Engineer: The target's chain ends in a phenylalanine, at the tip of a strand in the binding site. The protein is the sulfurtransferase complex subunit TusB from Neptunomonas, and we have a 78-residue minibinder against it.

Target: MSTLHTLNKAPSNSSLWHDCQRALQAGDTLLLIENGVYGCADDTFTAQIIAADIKVYALRADLAARGITLSGDSGVAVASDDDFIRLSIENNKVISWF

Starting binder: GALIIGEIVVAGAEEEIKAFADENGKPPYDKEVVLEFIESLAEKYGNEYLVLQFKALLKKKIKSISADGNTLTITFEN

Co-folded model of the target and the binder:
Amino acid sequence: MSTLHTLNKAPSNSSLWHDCQRALQAGDTLLLIENGVYGCADDTFTAQIIAADIKVYALRADLAARGITLSGDSGVAVASDDDFIRLSIENNKVISWF
Amino acid sequence: GALIIGEIVVAGAEEEIKAFADENGKPPYDKEVVLEFIESLAEKYGNEYLVLQFKALLKKKIKSISADGNTLTITFEN
């Protein structure tokens, strides 16, 4: 069973981030959307999640809107809107955190 | 077929989610009523992608709707 988590708040919303992180399990996917993409500004934060065997994506449109550029070795993949829909229907469970 | 689970977690929406599940949590389910509620959550609490996501999921048959605190759970038949 695989779960897609989408998270739309910045890490400064610490209670939502903590709740989402506690729900992550190895093999899950985390897709950062809207202000959630600010979680990619600090590679050390996403590195911990990736080390726990979580696939991390950030939505292209939201990165562009906020002027965030991922480092080449961040381990975070860029997702298109089409990728978002594919991930939403491809997983057994979707949790939308907001 | 296999089940697909859609959970919506919205801080502060506990009363709205409970009321919706109390009224709509038993068959027969009405996909249009469900989507309207999801649209209202997306607008009020701010999530541009929630409606797009659940339009895709709602192409499948709804098996159950339930609520627990700030979480609305909709189960779909694949």
């Amino acid at each position: 069973m695989s779960t897609l988590h989408t998270l739309n708040k910045a890490p400064s919303n610490s209670s939502l981030w903590h709740d989402c992180q506690r729900a992550l399990q190895a093999g899950d996917t985390l897709l950062l959307i809207e202000n959630g993409v600010y979680g990619c500004a600090d590679d050390t934060f996403t590195a911990q999640i990736i080390a726990a065997d979580i696939k991390v994506y950030a939505l292209r449109a939201d990165l562009a809107a906020r002027g965030i550029t991922l480092s080449g070795d961040s381990g975070v993949a860029v997702a298109s809107d089409d990728d978002f829909i594919r991930l939403s229907i491809e997983n057994n469970k979707v949790i939308s955190w907001f | 077929g296999a089940l697909i689970i859609g959970e919506i977690v919205v801080a502060g929406a506990e009363e709205e989610i409970k009321a919706f599940a109390d009224e709509n949590g038993k068959p027969p389910y009405d996909k249009e009523v469900v989507l309207e509620f999801i649209e209202s959550l997306a607008e009020k609490y701010g999530n541009e992608y929630l409606v797009l996501q659940f339009k895709a999921l709602l192409k499948k048959k709804i098996k159950s709707i339930s609520a627990d605190g700030n979480t609305l759970t909709i189960t779909f038949e694949n």

How do they meet?

Analyst: The binder's first strand pairs with the target's final strand, out to that phenylalanine, F98. A binder loop and helix cover the neighboring surface, from target E34 to F84 and S88. All structures and binding outcomes here are computed, and none is measured.

Engineer: What happens with Y49F and L50M? Binder Y49 rests against target I33, E34, L59 and F84 and hydrogen-bonds to D62, while L50 touches F98.

Analyst: That is a large predicted loss. F49 no longer contacts target I33 or D62, while M50 keeps F98 and adds S96. The missing hydroxyl is a plausible cause, though both edits could contribute.

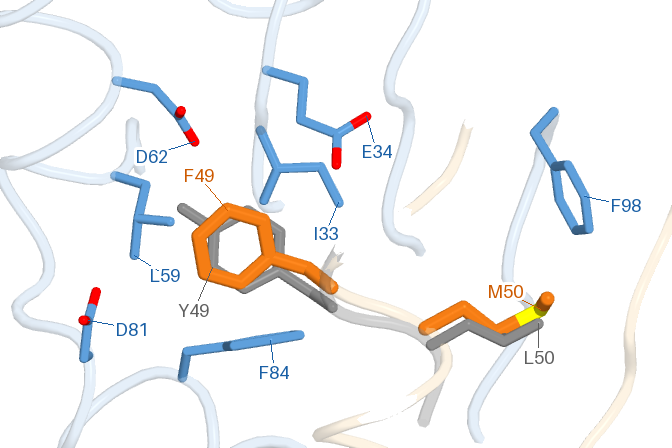
Y49F and L50M near target I33, E34, D62, F84 and F98, with old side chains gray, new ones orange and target residues blue. Throughout, dashed lines are the polar contacts of just the one model drawn; the text goes by what most predictions agree on, which may be fewer bonds.

Engineer: Take the starting binder with G6A and K60Y. G6 grazes target V94, and K60 has no stable contact.

Analyst: This design is a better predicted binder and becomes the current lead. Y60 reaches target I89, and binder I4 and A56 gain contacts with I89 and I85 respectively. A6 still only grazes V94. Covering that hydrophobic patch may help, as may replacing a flexible glycine within a strand.

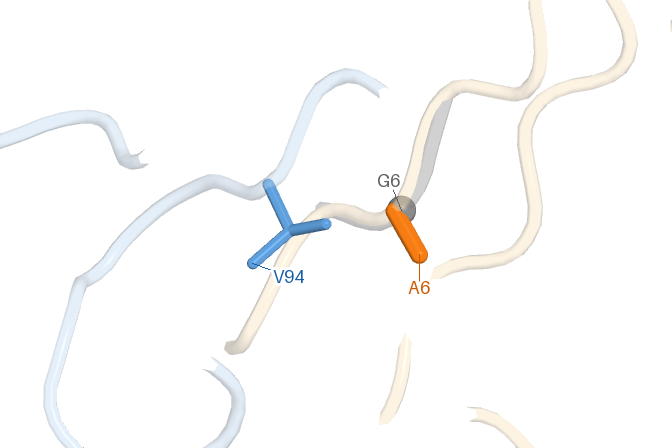
G6A beside target V94.

Engineer: And L3F with N47Y? L3 brushes target N92, and N47 lies against F98.

Analyst: It is less likely to bind than the current lead, by the model. F3 adds no contact. Y47 hydrogen-bonds to target T6 and touches N8, I33, S96 and F98, but binder Y49 loses target D62. The ring may gain its contacts by displacing its neighbors.

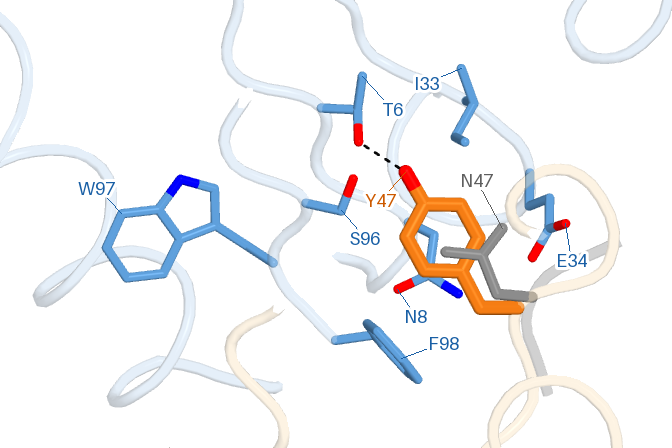
N47Y among target T6, N8, I33, S96 and F98.

Engineer: What about V10P and L52I? V10 touches target F98, and L52 meets F84 and I85.

Analyst: The pair is predicted to strengthen binding, so both edits join the current lead. P10 still touches target F98, while I52 keeps only I85. The contacts don't explain the gain. Proline might hold the strand's end in a useful shape, but its effect isn't isolated.

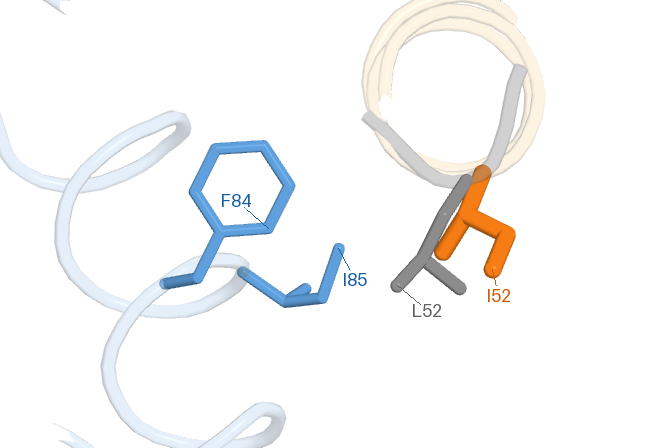
L52I beside target F84 and I85.

Engineer: Now P10R and N47W, where both existing residues lean on target F98.

Analyst: The design is far inferior by the score. Both replacements still touch F98, but R10 puts a positive charge near target K9. Binder G46 and E48 also lose their backbone hydrogen bonds to target N8 and E34. Charge repulsion and a distorted loop are both plausible.

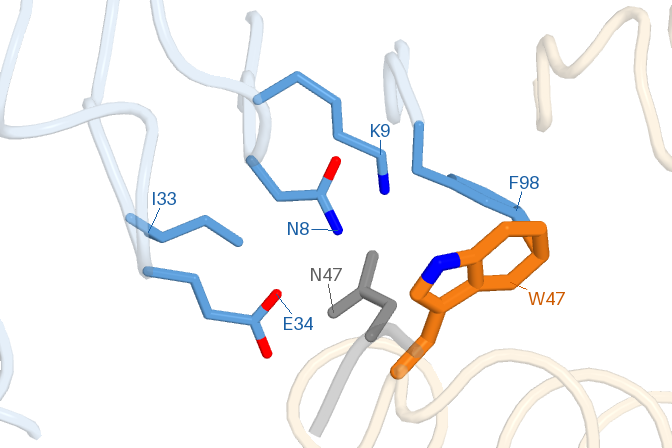
N47W near target N8, K9, E34 and F98.

Engineer: How do I4L and A56M fare? I4 sits on target I89, and A56 skims I85 and I89.

Analyst: Predicted binding is about unchanged, and the current lead stays. M56 settles on target I85, but L4 makes only glancing contacts, and binder I52 and Y60 lose their hold on I85 and I89. The changes may cancel out.

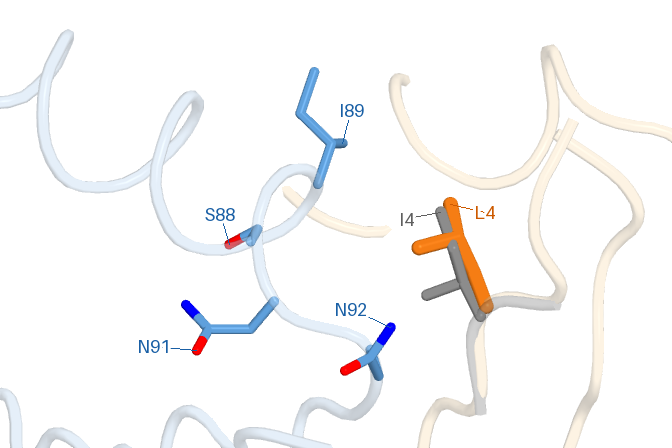
I4L near target S88, I89, N91 and N92.

Engineer: Consider G46Y and L57G. The backbone of G46 hydrogen-bonds to target N8, and L57 lightly touches S88 and V94.

Analyst: This is a much poorer predicted binder. The model cannot place it with confidence, so there are no contacts to interpret. In general, a loop glycine can adopt angles that tyrosine resists, and a glycine within a helix weakens it. Either could apply.

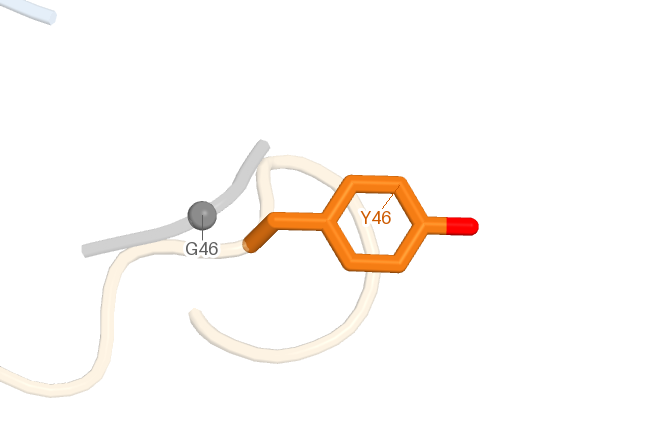
G46Y, with no target residue close enough to be drawn.

Engineer: What of K18E with L57F? K18 has no lasting target contact, and L57 just reaches target S88 and V94.

Analyst: They bring a predicted gain, and the current lead takes both. F57 sits firmly against target S88 and V94, although binder I4, I52 and Y60 lose their contacts with I85 or I89. The ring probably fills space that leucine left open. E18 stays clear of the target, but an indirect contribution can't be excluded.

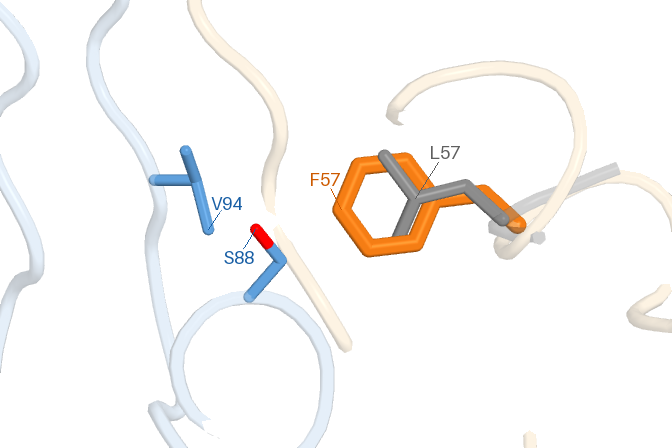
L57F against target S88 and V94.

Engineer: Suppose we take V9M and G46Y. V9 touches target W97 and makes backbone hydrogen bonds with S96 and F98, and G46 bonds to N8.

Analyst: Binding is predicted to weaken sharply. M9 adds target I95 but loses the backbone bond to F98, which suggests the strand pairing frays. Y46 keeps its bond to target N8, so any cost there may be loop strain.

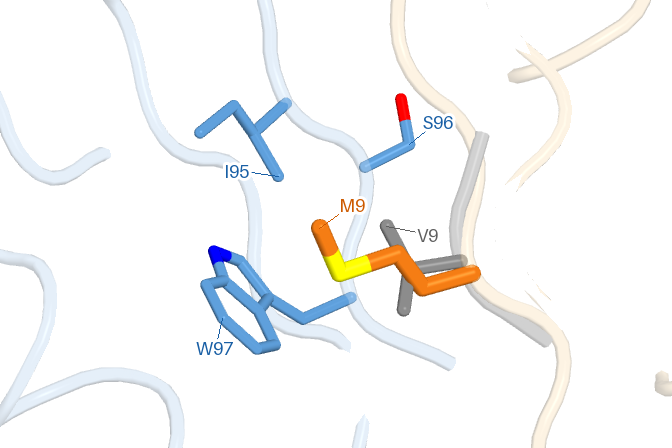
V9M beside target I95, S96 and W97.

Engineer: Then I8M and P10E? Both I8 and P10 flank target F98.

Analyst: By the model, that design is much less likely to bind. M8 and E10 still touch F98, but binder A11 loses its backbone hydrogen bond to it. Touching the ring may not be enough if the strand's end slips.

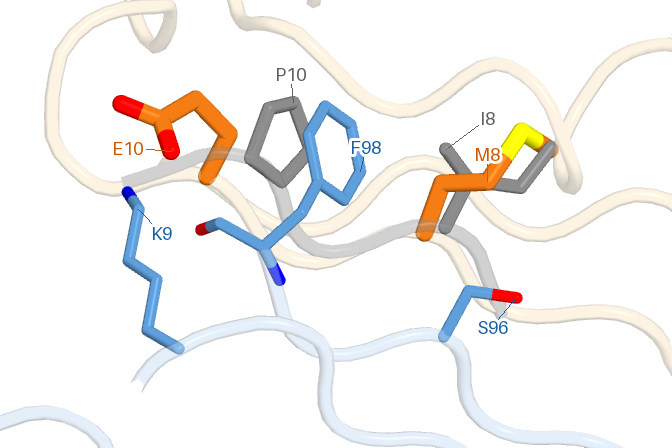
I8M and P10E near target K9, S96 and F98.

Engineer: What do P10V and E48G do? P10 touches target F98. E48 lies against target E34 and bonds to it through the backbone, with its charge near both E34 and D62.

Analyst: The predicted loss is large. V10 keeps the F98 contact. G48 keeps the backbone bond and removes the like charge, but gives up the packing against target E34. That packing may outweigh the repulsion, or losing proline may be the main cost.

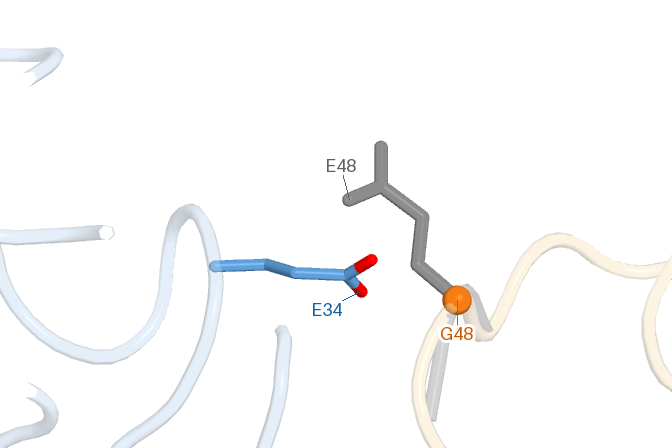
E48G beside target E34.

Engineer: Pair P10V, at that same F98 contact, with E7T. E7 forms a salt bridge with target K93, touches I95 and makes backbone bonds with V94 and S96.

Analyst: It scores as far inferior to the current lead. T7 retains the backbone bonds and target I95, but loses K93, and V10 still meets F98. The broken salt bridge is a likely cost, though both designs that restore valine also raise suspicion about removing proline.

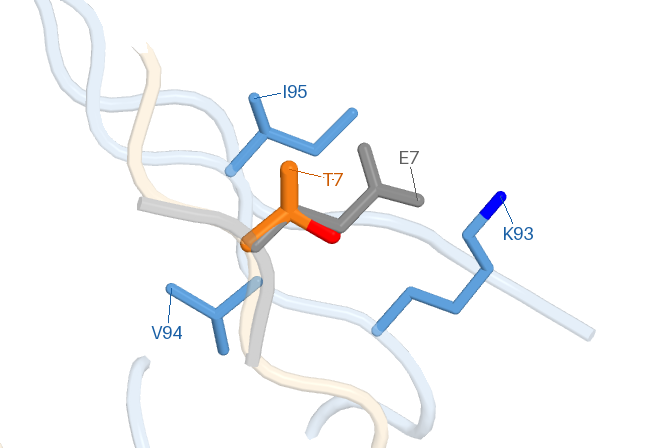
E7T near target K93, V94 and I95.

Engineer: How about I5Q and A6F? I5 touches target K93 and pairs its backbone with N92 and V94, and A6 skims V94.

Analyst: The design is about as likely to bind, by the model, and isn't carried forward. Q5 preserves the same contacts, and F6 presses on target V94. Binder N47 takes up a hydrogen bond to target S96 as Q53 loses its own, so this looks like an even exchange.

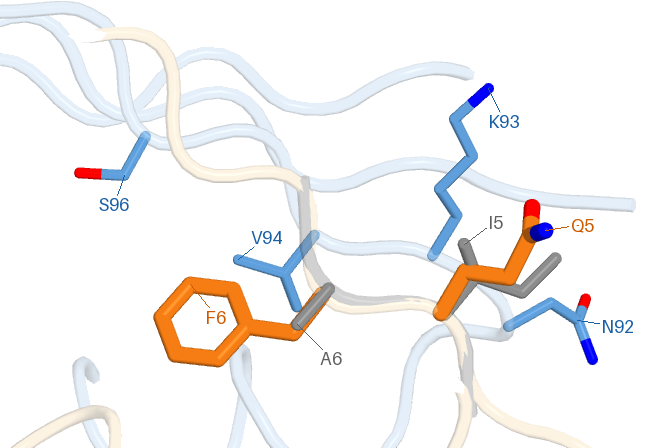
I5Q and A6F along target N92, K93, V94 and S96.

Engineer: What about E7N with E48L? E7 holds the salt bridge to target K93, and E48 rests on E34.

Analyst: That makes a poorer predicted binder. N7 keeps the strand pairing but loses target K93. L48 keeps both the packing and the backbone bond to target E34, without the like charge. The salt bridge is again the likelier explanation, though neither edit appears alone.

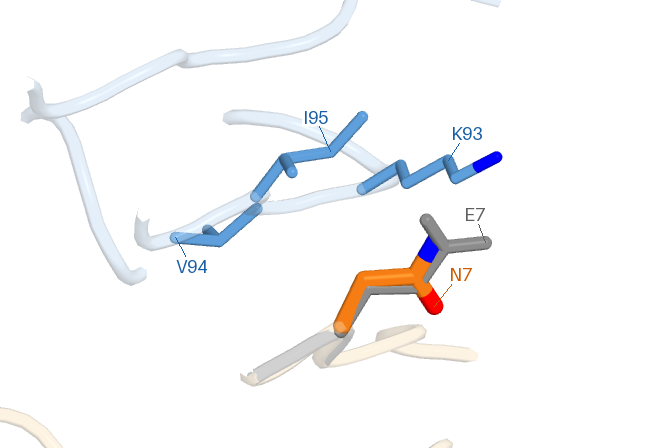
E7N near target K93, V94 and I95.

Engineer: And I5V with E48D? I5 lies on target K93 within the paired strands, and E48 touches E34, close to D62.

Analyst: Together they are predicted to weaken binding. V5 keeps the same partners, and D48 still touches target E34, with a like charge beside it. The contacts offer little explanation, although both side chains are shorter and may fit less snugly.

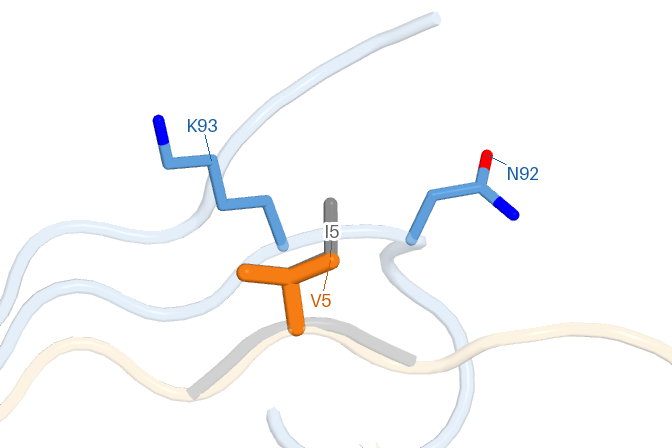
I5V beside target N92 and K93.

Engineer: Take V9F and P10Y. V9 lies on target W97 and bonds to the S96 and F98 backbone, and P10 meets the F98 ring.

Analyst: The result is a heavy predicted loss. F9 reaches target L16 and Y10 still touches F98, but binder A11 loses its backbone bond to F98, and E48 its packing on target E34. Two large rings may crowd the end of the strand.

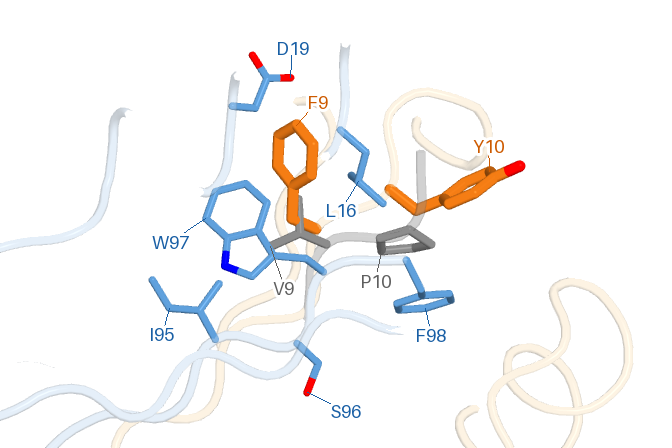
V9F and P10Y near target L16, S96, W97 and F98.

Engineer: What happens with G46A and Y49M? G46 bonds to target N8, and Y49 spans I33, E34, L59 and F84 while hydrogen-bonding to D62.

Analyst: It is a far poorer predicted binder. A46 keeps its bond. M49 retains most of the packing and adds a backbone bond to target E34, but loses D62, as F49 did. That points to the tyrosine hydroxyl, although even alanine could strain the loop at 46.

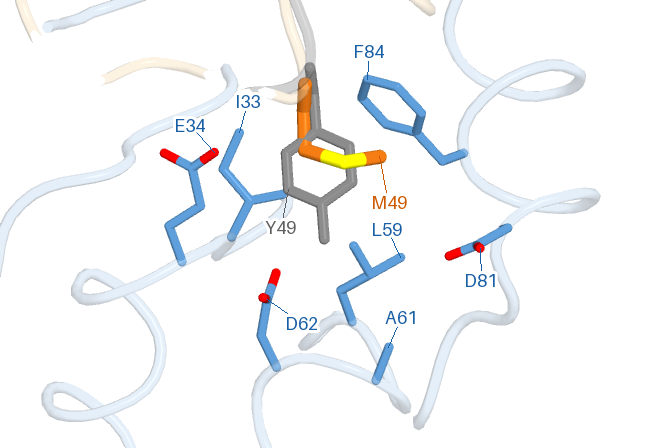
Y49M among target I33, E34, L59, D62 and F84.

Engineer: How do E48N and F57M compare? E48 lies against target E34, and F57 against S88 and V94.

Analyst: They are roughly level by the score, so the current lead stays. N48 sheds the like charge and adds a hydrogen bond to target E34, while M57 keeps both contacts. Each may be a fair substitute, or their effects may offset.

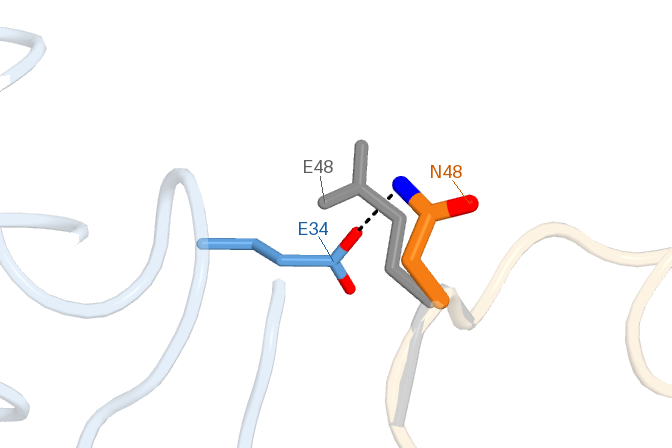
E48N beside target E34.

Engineer: Which design comes out best overall?

Analyst: The one carrying G6A, K60Y, V10P, L52I, K18E and L57F. It is a much better predicted binder than the start, with a confidently modelled interface.

Its sequence: GALIIAEIVPAGAEEEIEAFADENGKPPYDKEVVLEFIESLAEKYGNEYLVIQFKAFLKYKIKSISADGNTLTITFEN

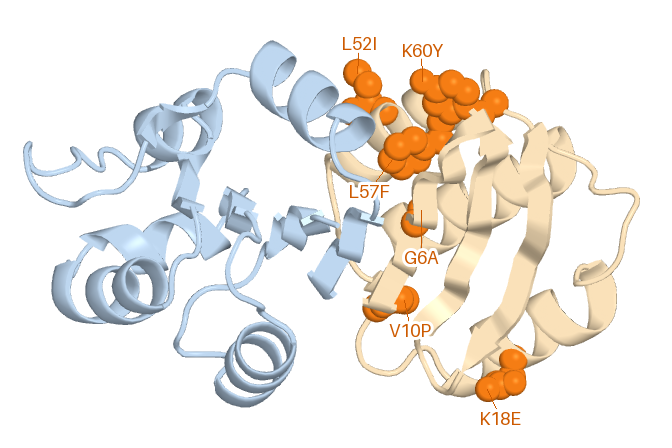
The final complex, with the target pale blue, the binder pale orange and side chains that differ from the start as orange spheres.

Engineer: So what does this target want from a binder?

Analyst: Because the edits came in pairs, preferences at single positions are inferences. The predictions favor a strand whose positions 5, 7, 9 and 11 pair with the target backbone from N92 through F98. Glutamate suits binder position 7, opposite target K93, and compact valine and proline suit 9 and 10. Binder I8, P10, Y45, N47 and L50 surround the target's F98 ring.

In the loop and helix, they favor glycine at binder 46, a small residue such as asparagine at 47, and glutamate or perhaps asparagine at 48. Tyrosine at 49 supplies both packing and a hydrogen bond to target D62. Binder Q53 bonds to target S88 and S96 in the best design, and a large hydrophobic residue at 57, phenylalanine or possibly methionine, covers target S88 and V94.

The predictions argue against enlarging binder positions 9, 10, 46 and 47, or giving up the bonds to target K93 and D62. Extra side-chain contacts appear to be a poor trade when they loosen the backbone pairing at target F98.